The binder covered a surface of leucine-responsive regulatory protein where a helical stretch, bearing both hydrophobic and polar side chains, runs through a short loop into a β-strand.

Target sequence: MPQFDEFEVKILDILQRDGRKPVSEIAQEIGLSNTPCARRFEALQEAGVIKGFAARIGRRAVGLMVEVFVQVRLVSHSDDSPEKFIAAVQRMDEVSACWTMTGDYDFLLHVMVPSVDDLNAFVMHRLMRLSGVRDVHTQLVLQNIKGPGHVPLGHLRP

Starting minibinder, 91 residues: SLAESLLNLVREFIEEGDPGQTLTFSFSRKGGRPPLTIEIYHVPPDDEDDDAIPNRRFTLEIRDSSGRLLEEHKRVTPDEAERVAERALNQ

Predicted structure:
């Protein structure tokens, strides 16, 4: 069971809203001096609670106008198909995320491409060509209502 | 348009999809009508010898948002499959 004090939770909350905020500003905001705030920050990094820092890029600003979730079902007879599929997906720049899933499909892919024509090419010439791919179901994202989200921390509040 | 792009996807699947594969997609209709799902299955050839001409056949299912089957078109030709998809996409 993870245990965090109230300052550690506040540090995590601030940093996932503003990952470039200096430790001194975080300390001021949460009511600590710089040294104990820095110590907590470093401990959260060393423990792997803070996994890193990266810019968030607006997909439309870089020309990726089509966002889609793709469900994939593999044939049940191929012993090597899941490993080959996973390896191939790891090399596909268009795939921003991939999960194994319960239910009727084996994998869920999050895909971003410049156009529907590029989506069609990706589906037909890359994905459908992989060994063992049986079923592909595409669902275009029409509107982003919320997210990508932060990690919810409400269960850690006293 | 979204309909034209999805019809192109259907054409590519009809021409280049392998026997035994299924392509499924959901789309929104004009006028705020509930979305439909089209499922296209490239039916594998029978084990019977079909030496002279490749015989590509497709089964299409069109469902509403609750999963209720609205239409089923079994073992249709490539041309019939395209016509069914085009009609559904333009309703």
């Amino acid at each position: 069971m993870p245990q965090f004090d109230e300052f550690e939770v506040k540090i995590l909350d601030i940093l996932q809203r503003d990952g470039r905020k200096p430790v001194s500003e975080i300390a001021q905001e949460i009511g600590l001096s710089n040294t104990p705030c820095a110590r907590r920050f470093e401990a959260l990094q060393e423990a792997g609670v803070i996994k890193g820092f990266a810019a968030r890029i607006g997909r439309r600003a870089v020309g990726l106008m089509v966002e889609v979730f793709v469900q994939v079902r593999l044939v049940s007879h191929s012993d090597d198909s899941p490993e080959k599929f996973i390896a191939a997906v790891q090399r596909m720049d268009e795939v921003s995320a991939c999960w194994t899933m319960t239910g009727d499909y084996d994998f869920l892919l999050h895909v971003m491409v410049p156009s529907v024509d590029d989506l069609n090419a990706f589906v037909m010439h890359r994905l459908m060509r992989l060994s063992g791919v049986r079923d592909v179901h595409t669902q275009l994202v029409l509107q982003n209502i919320k997210g990508p989200g932060h990690v919810p921390l409400g269960h850690l509040r006293p | 348009s979204l309909a034209e792009s999805l019809l192109n996807l259907v054409r590519e699947f009809i021409e280049e999809g392998d026997p035994g594969q299924t392509l499924t997609f959901s789309f929104s209709r004009k006028g705020g009508r509930p979305p439909l799902t089209i499922e296209i299955y490239h039916v594998p050839p029978d084990d019977e010898d079909d030496d002279a001409i490749p015989n590509r056949r497709f089964t299409l299912e069109i469902r509403d948002s609750s999963g209720r089957l609205l239409e089923e078109h079994k073992r249709v030709t490539p041309d019939e499959a395209e016509r069914v998809a085009e009609r559904a996409l333009n309703q």

At the start, the binder's first helix laid L9 and F13 against target M124, while its first strand paired with target R134, V136 and T138. None of these binders was made or assayed; structures and outcomes alike were computed. Each step changed the baseline, meaning the best binder so far, and was judged against it.

## Step 1: D18R

The D18R variant was predicted to bind the target better. In the loop after the first helix, aspartate had formed a salt bridge with target R129. Arginine instead lay against that residue and hydrogen-bonded to the backbone of target M128 and L130. Reaching the backbone apparently outweighed losing both the bridge and a backbone hydrogen bond from binder E16 to target R129. D18R was kept.

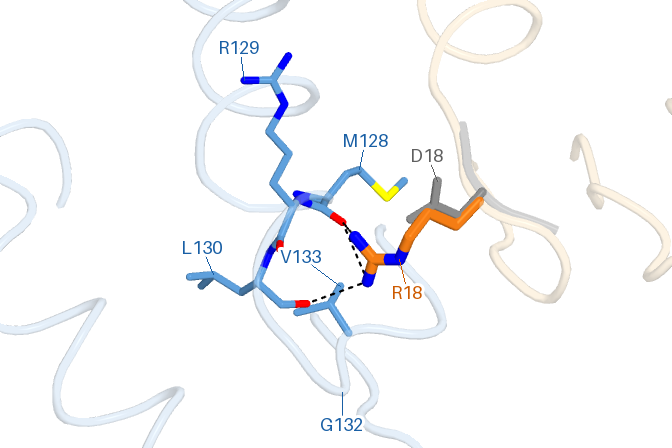
D18R, with the old side chain gray, the new one orange, and target M128, R129, L130, G132 and V133 blue. These views use one predicted model apiece and draw its polar contacts as dashes; the description keeps to bonds found in a majority of the models.

## Step 2: Q21I and T22V

Placed in the baseline, Q21I and T22V shifted predicted binding sharply for the worse. On the first strand, Q21 had hydrogen-bonded to the backbone of target M128 and V133, and T22 to target D135. Neither aliphatic side chain can make such bonds, a plausible cause, but the variant could not be placed reliably. Both changes were dropped.

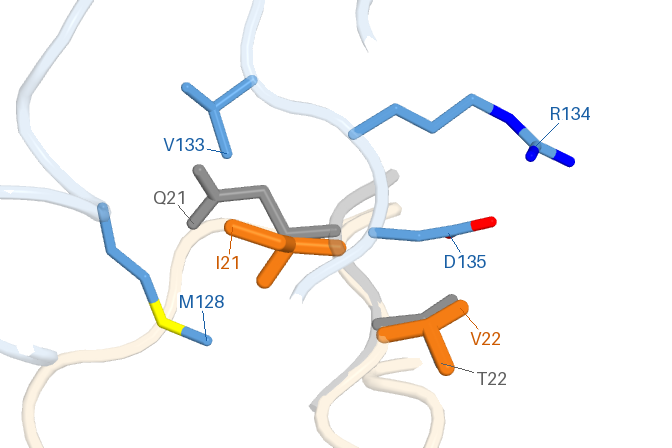
Q21I and T22V beside target M128, V133, R134 and D135.

## Step 3: E12Y

With E12Y, the modelled interaction was disfavoured. Helix residue E12 had only grazed target N120, M124 and H125, whereas tyrosine rested against the first two. The added contact did not explain the loss, though the rigid ring may have fitted awkwardly. E12 stayed.

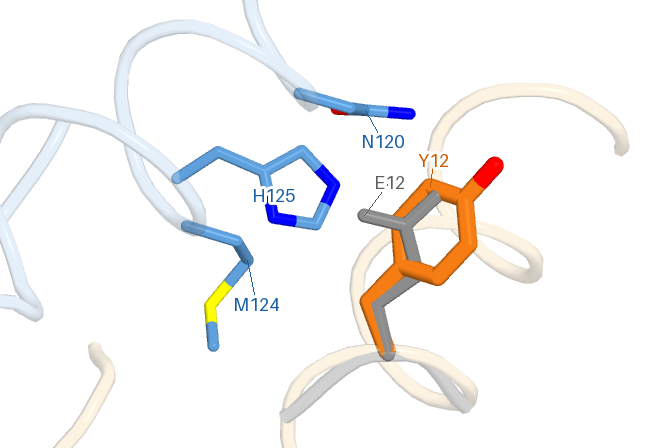
E12Y beside target N120, M124 and H125.

## Step 4: S5F and S26L

The variant carrying S5F and S26L was predicted to bind far worse. Helix residue S5 had sat against target V116, while strand residue S26 just brushed target H137 and T138. Phenylalanine may have crowded the helices, but without a trustworthy complex the two effects could not be separated. Neither was retained.

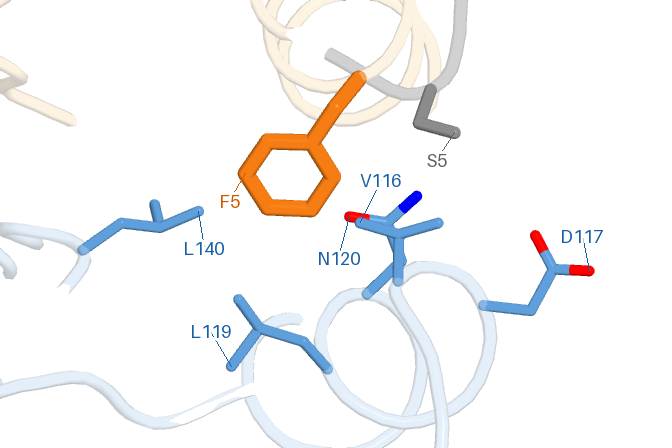
S5F among target V116, D117, L119, N120 and L140.

## Step 5: E12L and T24S

Together, E12L and T24S shifted computed binding favourably. Leucine settled against target N120 and M124, and binder L9 gained contact with target V123. Serine kept threonine's strand pairing and added a hydrogen bond to target H137. Either the hydrophobic packing or the new bond could have helped, and both changes went forward.

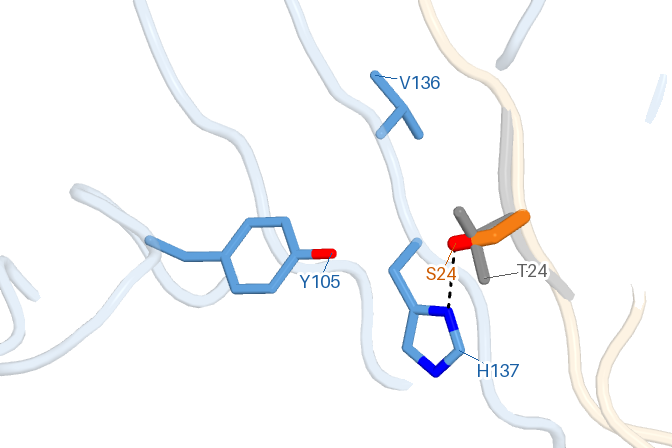
T24S beside target Y105, V136 and H137.

## Step 6: S26D

With S26D, the predicted interaction was favoured. Where serine had made only glancing contact, aspartate hydrogen-bonded to target Q139 and paired its backbone with target T138. Binder L2 also reached target L140. The carboxylate probably helped secure this end of the strand, and it joined the baseline.

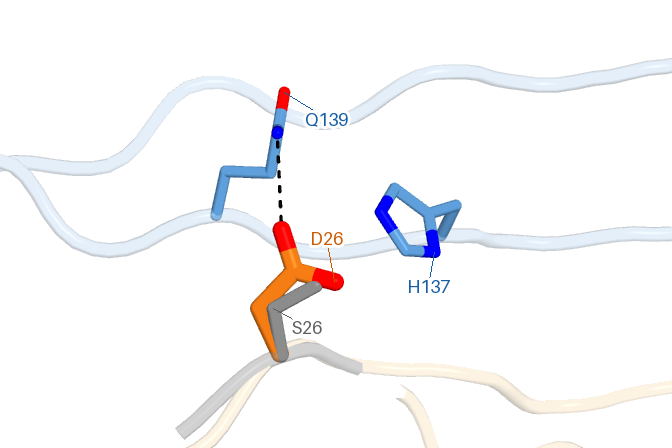
S26D beside target H137 and Q139.

## Step 7: L2F and Q21F

The L2F and Q21F variant was expected to bind far worse, and was discarded. L2, at the start of the helix, had touched target V116 and L140, while Q21 had bonded to the target backbone. No dependable arrangement emerged; extra bulk at either site or the loss of glutamine's amide could have been responsible.

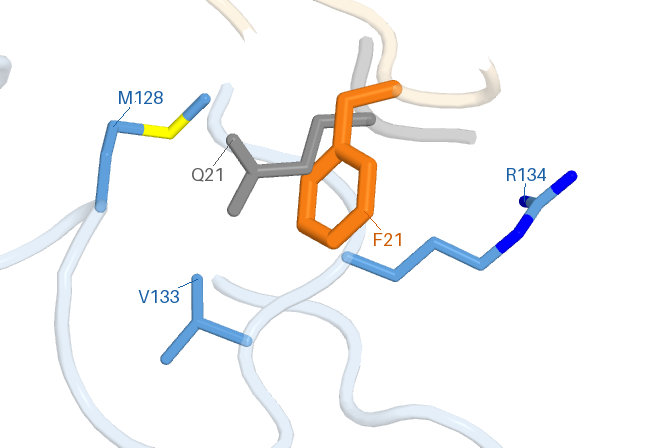
Q21F beside target M128, V133 and R134.

## Step 8: E16D and Q21F

Introducing E16D and Q21F moved predicted binding strongly in the unfavourable direction, again without a reliable complex. Helix residue E16 had made a hydrogen bond to target H125 and a salt bridge to target R129, which a shorter acid might miss. Suspicion fell more on Q21F, shared with the previous step, although it was not isolated. The baseline stood.

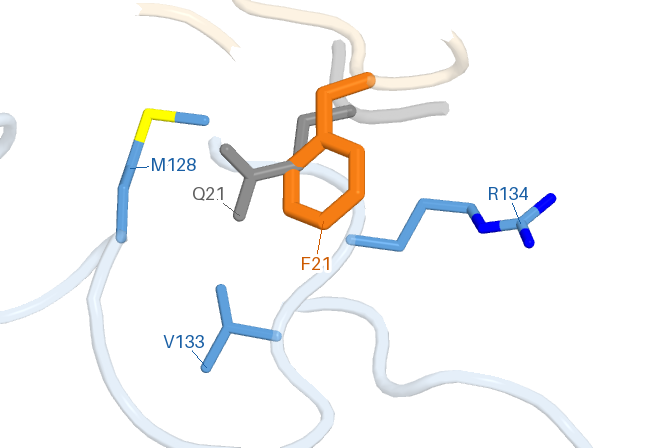
Q21F with target M128, V133 and R134.

## Step 9: S24R

Under S24R, the computed interaction was disfavoured. Arginine kept the strand pairing and hydrogen-bonded to target Y105, but gave up serine's bond to target H137, which binder D26 now engaged. Binder L2 also left target V116 and L140, suggesting that the long side chain disturbed the binder's seating. S24 was retained.

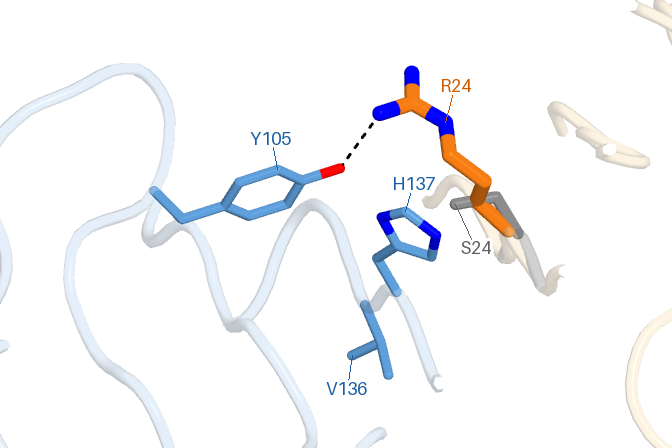
S24R beside target Y105, V136 and H137.

## Step 10: L12V

The L12V variant was predicted to bind far worse. Valine still touched target M124 but no longer reached target N120, and binder L2 lost target V116. Valine is shorter than leucine and, being β-branched, less comfortable in a helix; both properties may have mattered. Leucine stayed.

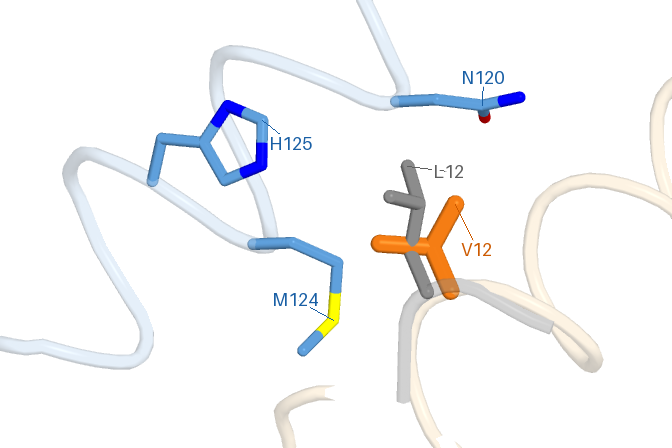
L12V beside target N120, M124 and H125.

## Step 11: E48P

E48P left modelled binding about where it was. Neither glutamate nor proline made lasting contact with the target from this loop, consistent with the indifferent result. The change was not adopted.

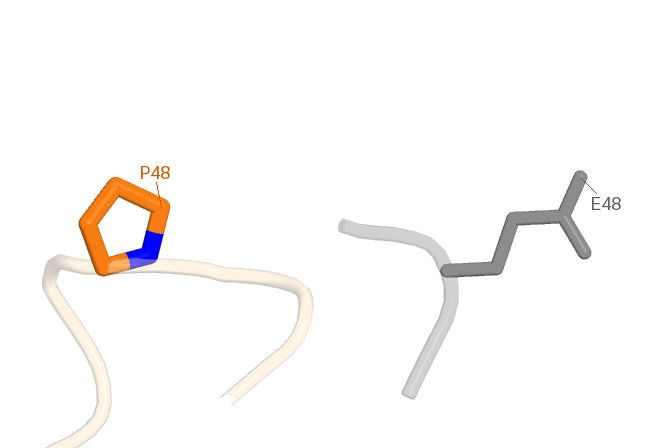
E48P, with the old binder laid onto the new pose and no target residue near enough to draw.

## Step 12: S28P and E61R

With S28P and E61R, the predicted interaction was favoured. Neither position, 28 in a loop or 61 on the third strand, held a steady contact with the target before or after, so the contacts offered no explanation. A stiffer loop or a less negative binder might have helped. Both changes were carried forward.

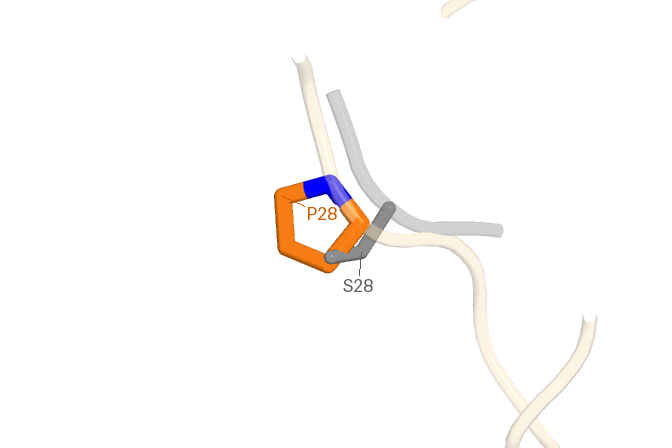
S28P, with no target residue close enough to show.

## Step 13: E16R and Q21N

The E16R and Q21N variant was computed to bind worse. Arginine leaned on target H125 but replaced the salt bridge to target R129 with a nearby like charge. The shorter asparagine bonded to the backbone of target V133 and R134, letting go of target M128, and binder R18 lost its bond to target L130. Repulsion or reduced reach could account for the result, and neither change was kept.

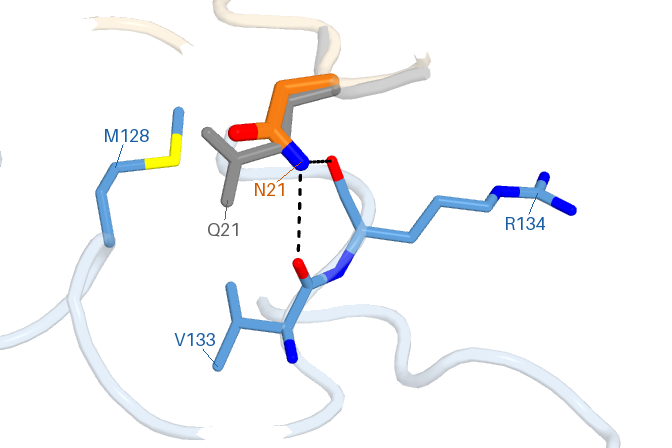
Q21N beside target M128, V133 and R134.

## Step 14: E16M and P54E

Adding E16M and P54E left predicted binding essentially unchanged. Methionine exchanged glutamate's polar bonds for packing against target M124 and H125, perhaps an even trade. Loop position 54 had no persistent target contact either way. The baseline remained as it was.

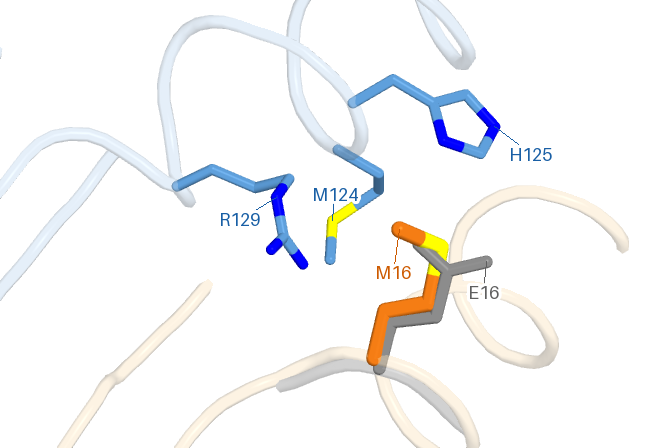
E16M beside target M124, H125 and R129.

## Step 15: E16L and T22N

Under E16L and T22N, the modelled interaction was largely unaffected. Leucine lost glutamate's polar bonds but met target M124, while asparagine preserved threonine's strand pairing and hydrogen bond to target D135. Packing again seemed able to stand in for the salt bridge. Neither change was taken up.

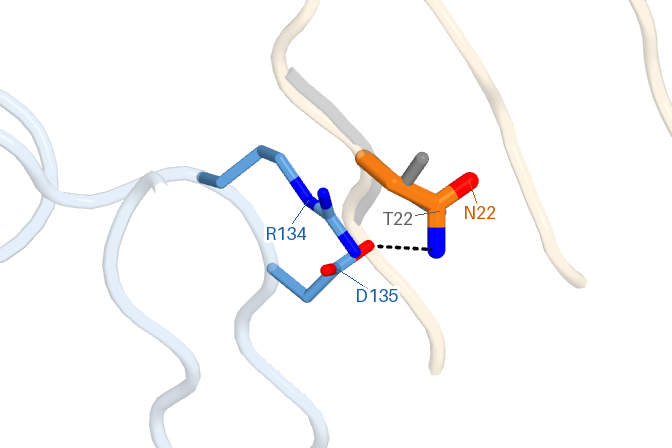
T22N beside target R134 and D135.

## Step 16: S24D and F25Q

The S24D and F25Q variant was predicted to bind far worse. Aspartate lost serine's hydrogen bond to target H137, and glutamine replaced aromatic packing against target T138 with a hydrogen bond. Although binder L6 gained contacts, binder L23 left target M128 and binder D26 stopped pairing with target T138. The strand appeared to have loosened, through either change or both, and the pair was rejected.

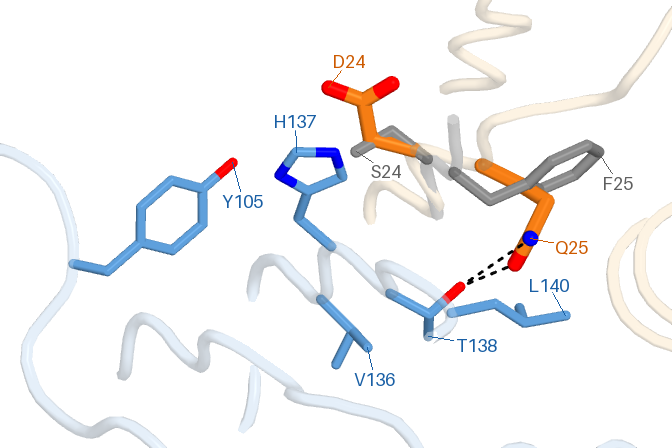
S24D and F25Q beside target Y105, V136, H137, T138 and L140.

## The resulting design

The best design came from step 12 and carried E12L, D18R, T24S, S26D, S28P and E61R. It was predicted to bind far better than the start, with a confidently modelled interface.

Final sequence: SLAESLLNLVRLFIEEGRPGQTLSFDFPRKGGRPPLTIEIYHVPPDDEDDDAIPNRRFTLRIRDSSGRLLEEHKRVTPDEAERVAERALNQ

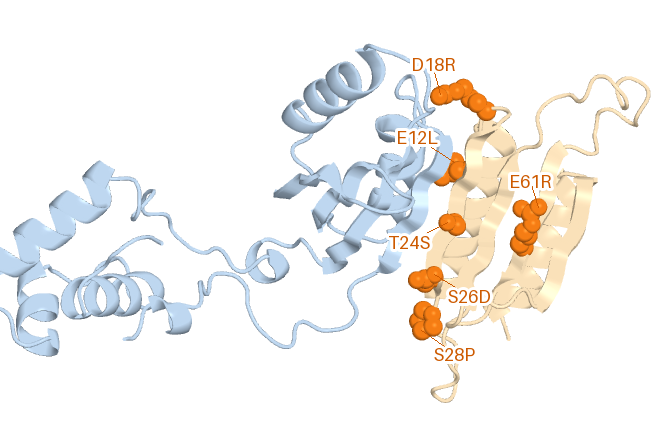
The final complex, with the target pale blue, the binder pale orange and side chains differing from the start as orange spheres.

The predictions favoured a binder that covered the target's helical surface while pairing with its strand. On the binder's helix, that meant hydrophobic L2, L9, L12 and F13, with a small serine at 5. Position 16 appeared to accept glutamate, methionine or leucine. Long hydrogen-bond donors, R18 and Q21, reached the backbone around the target's loop. Along the binder's strand, compact polar side chains at 22, 24 and 26 met target D135, H137 and Q139, alternating with hydrophobic L23 and F25. Away from the interface, P28 and R61 were favoured as a pair.

The predictions argued against tyrosine or valine at binder position 12 and arginine at 24. Evidence from paired changes alone also counselled against replacing Q21, putting aromatic bulk at 2 or 5, facing target R129 with a positive charge at 16, or combining an acid at 24 with a polar residue at 25.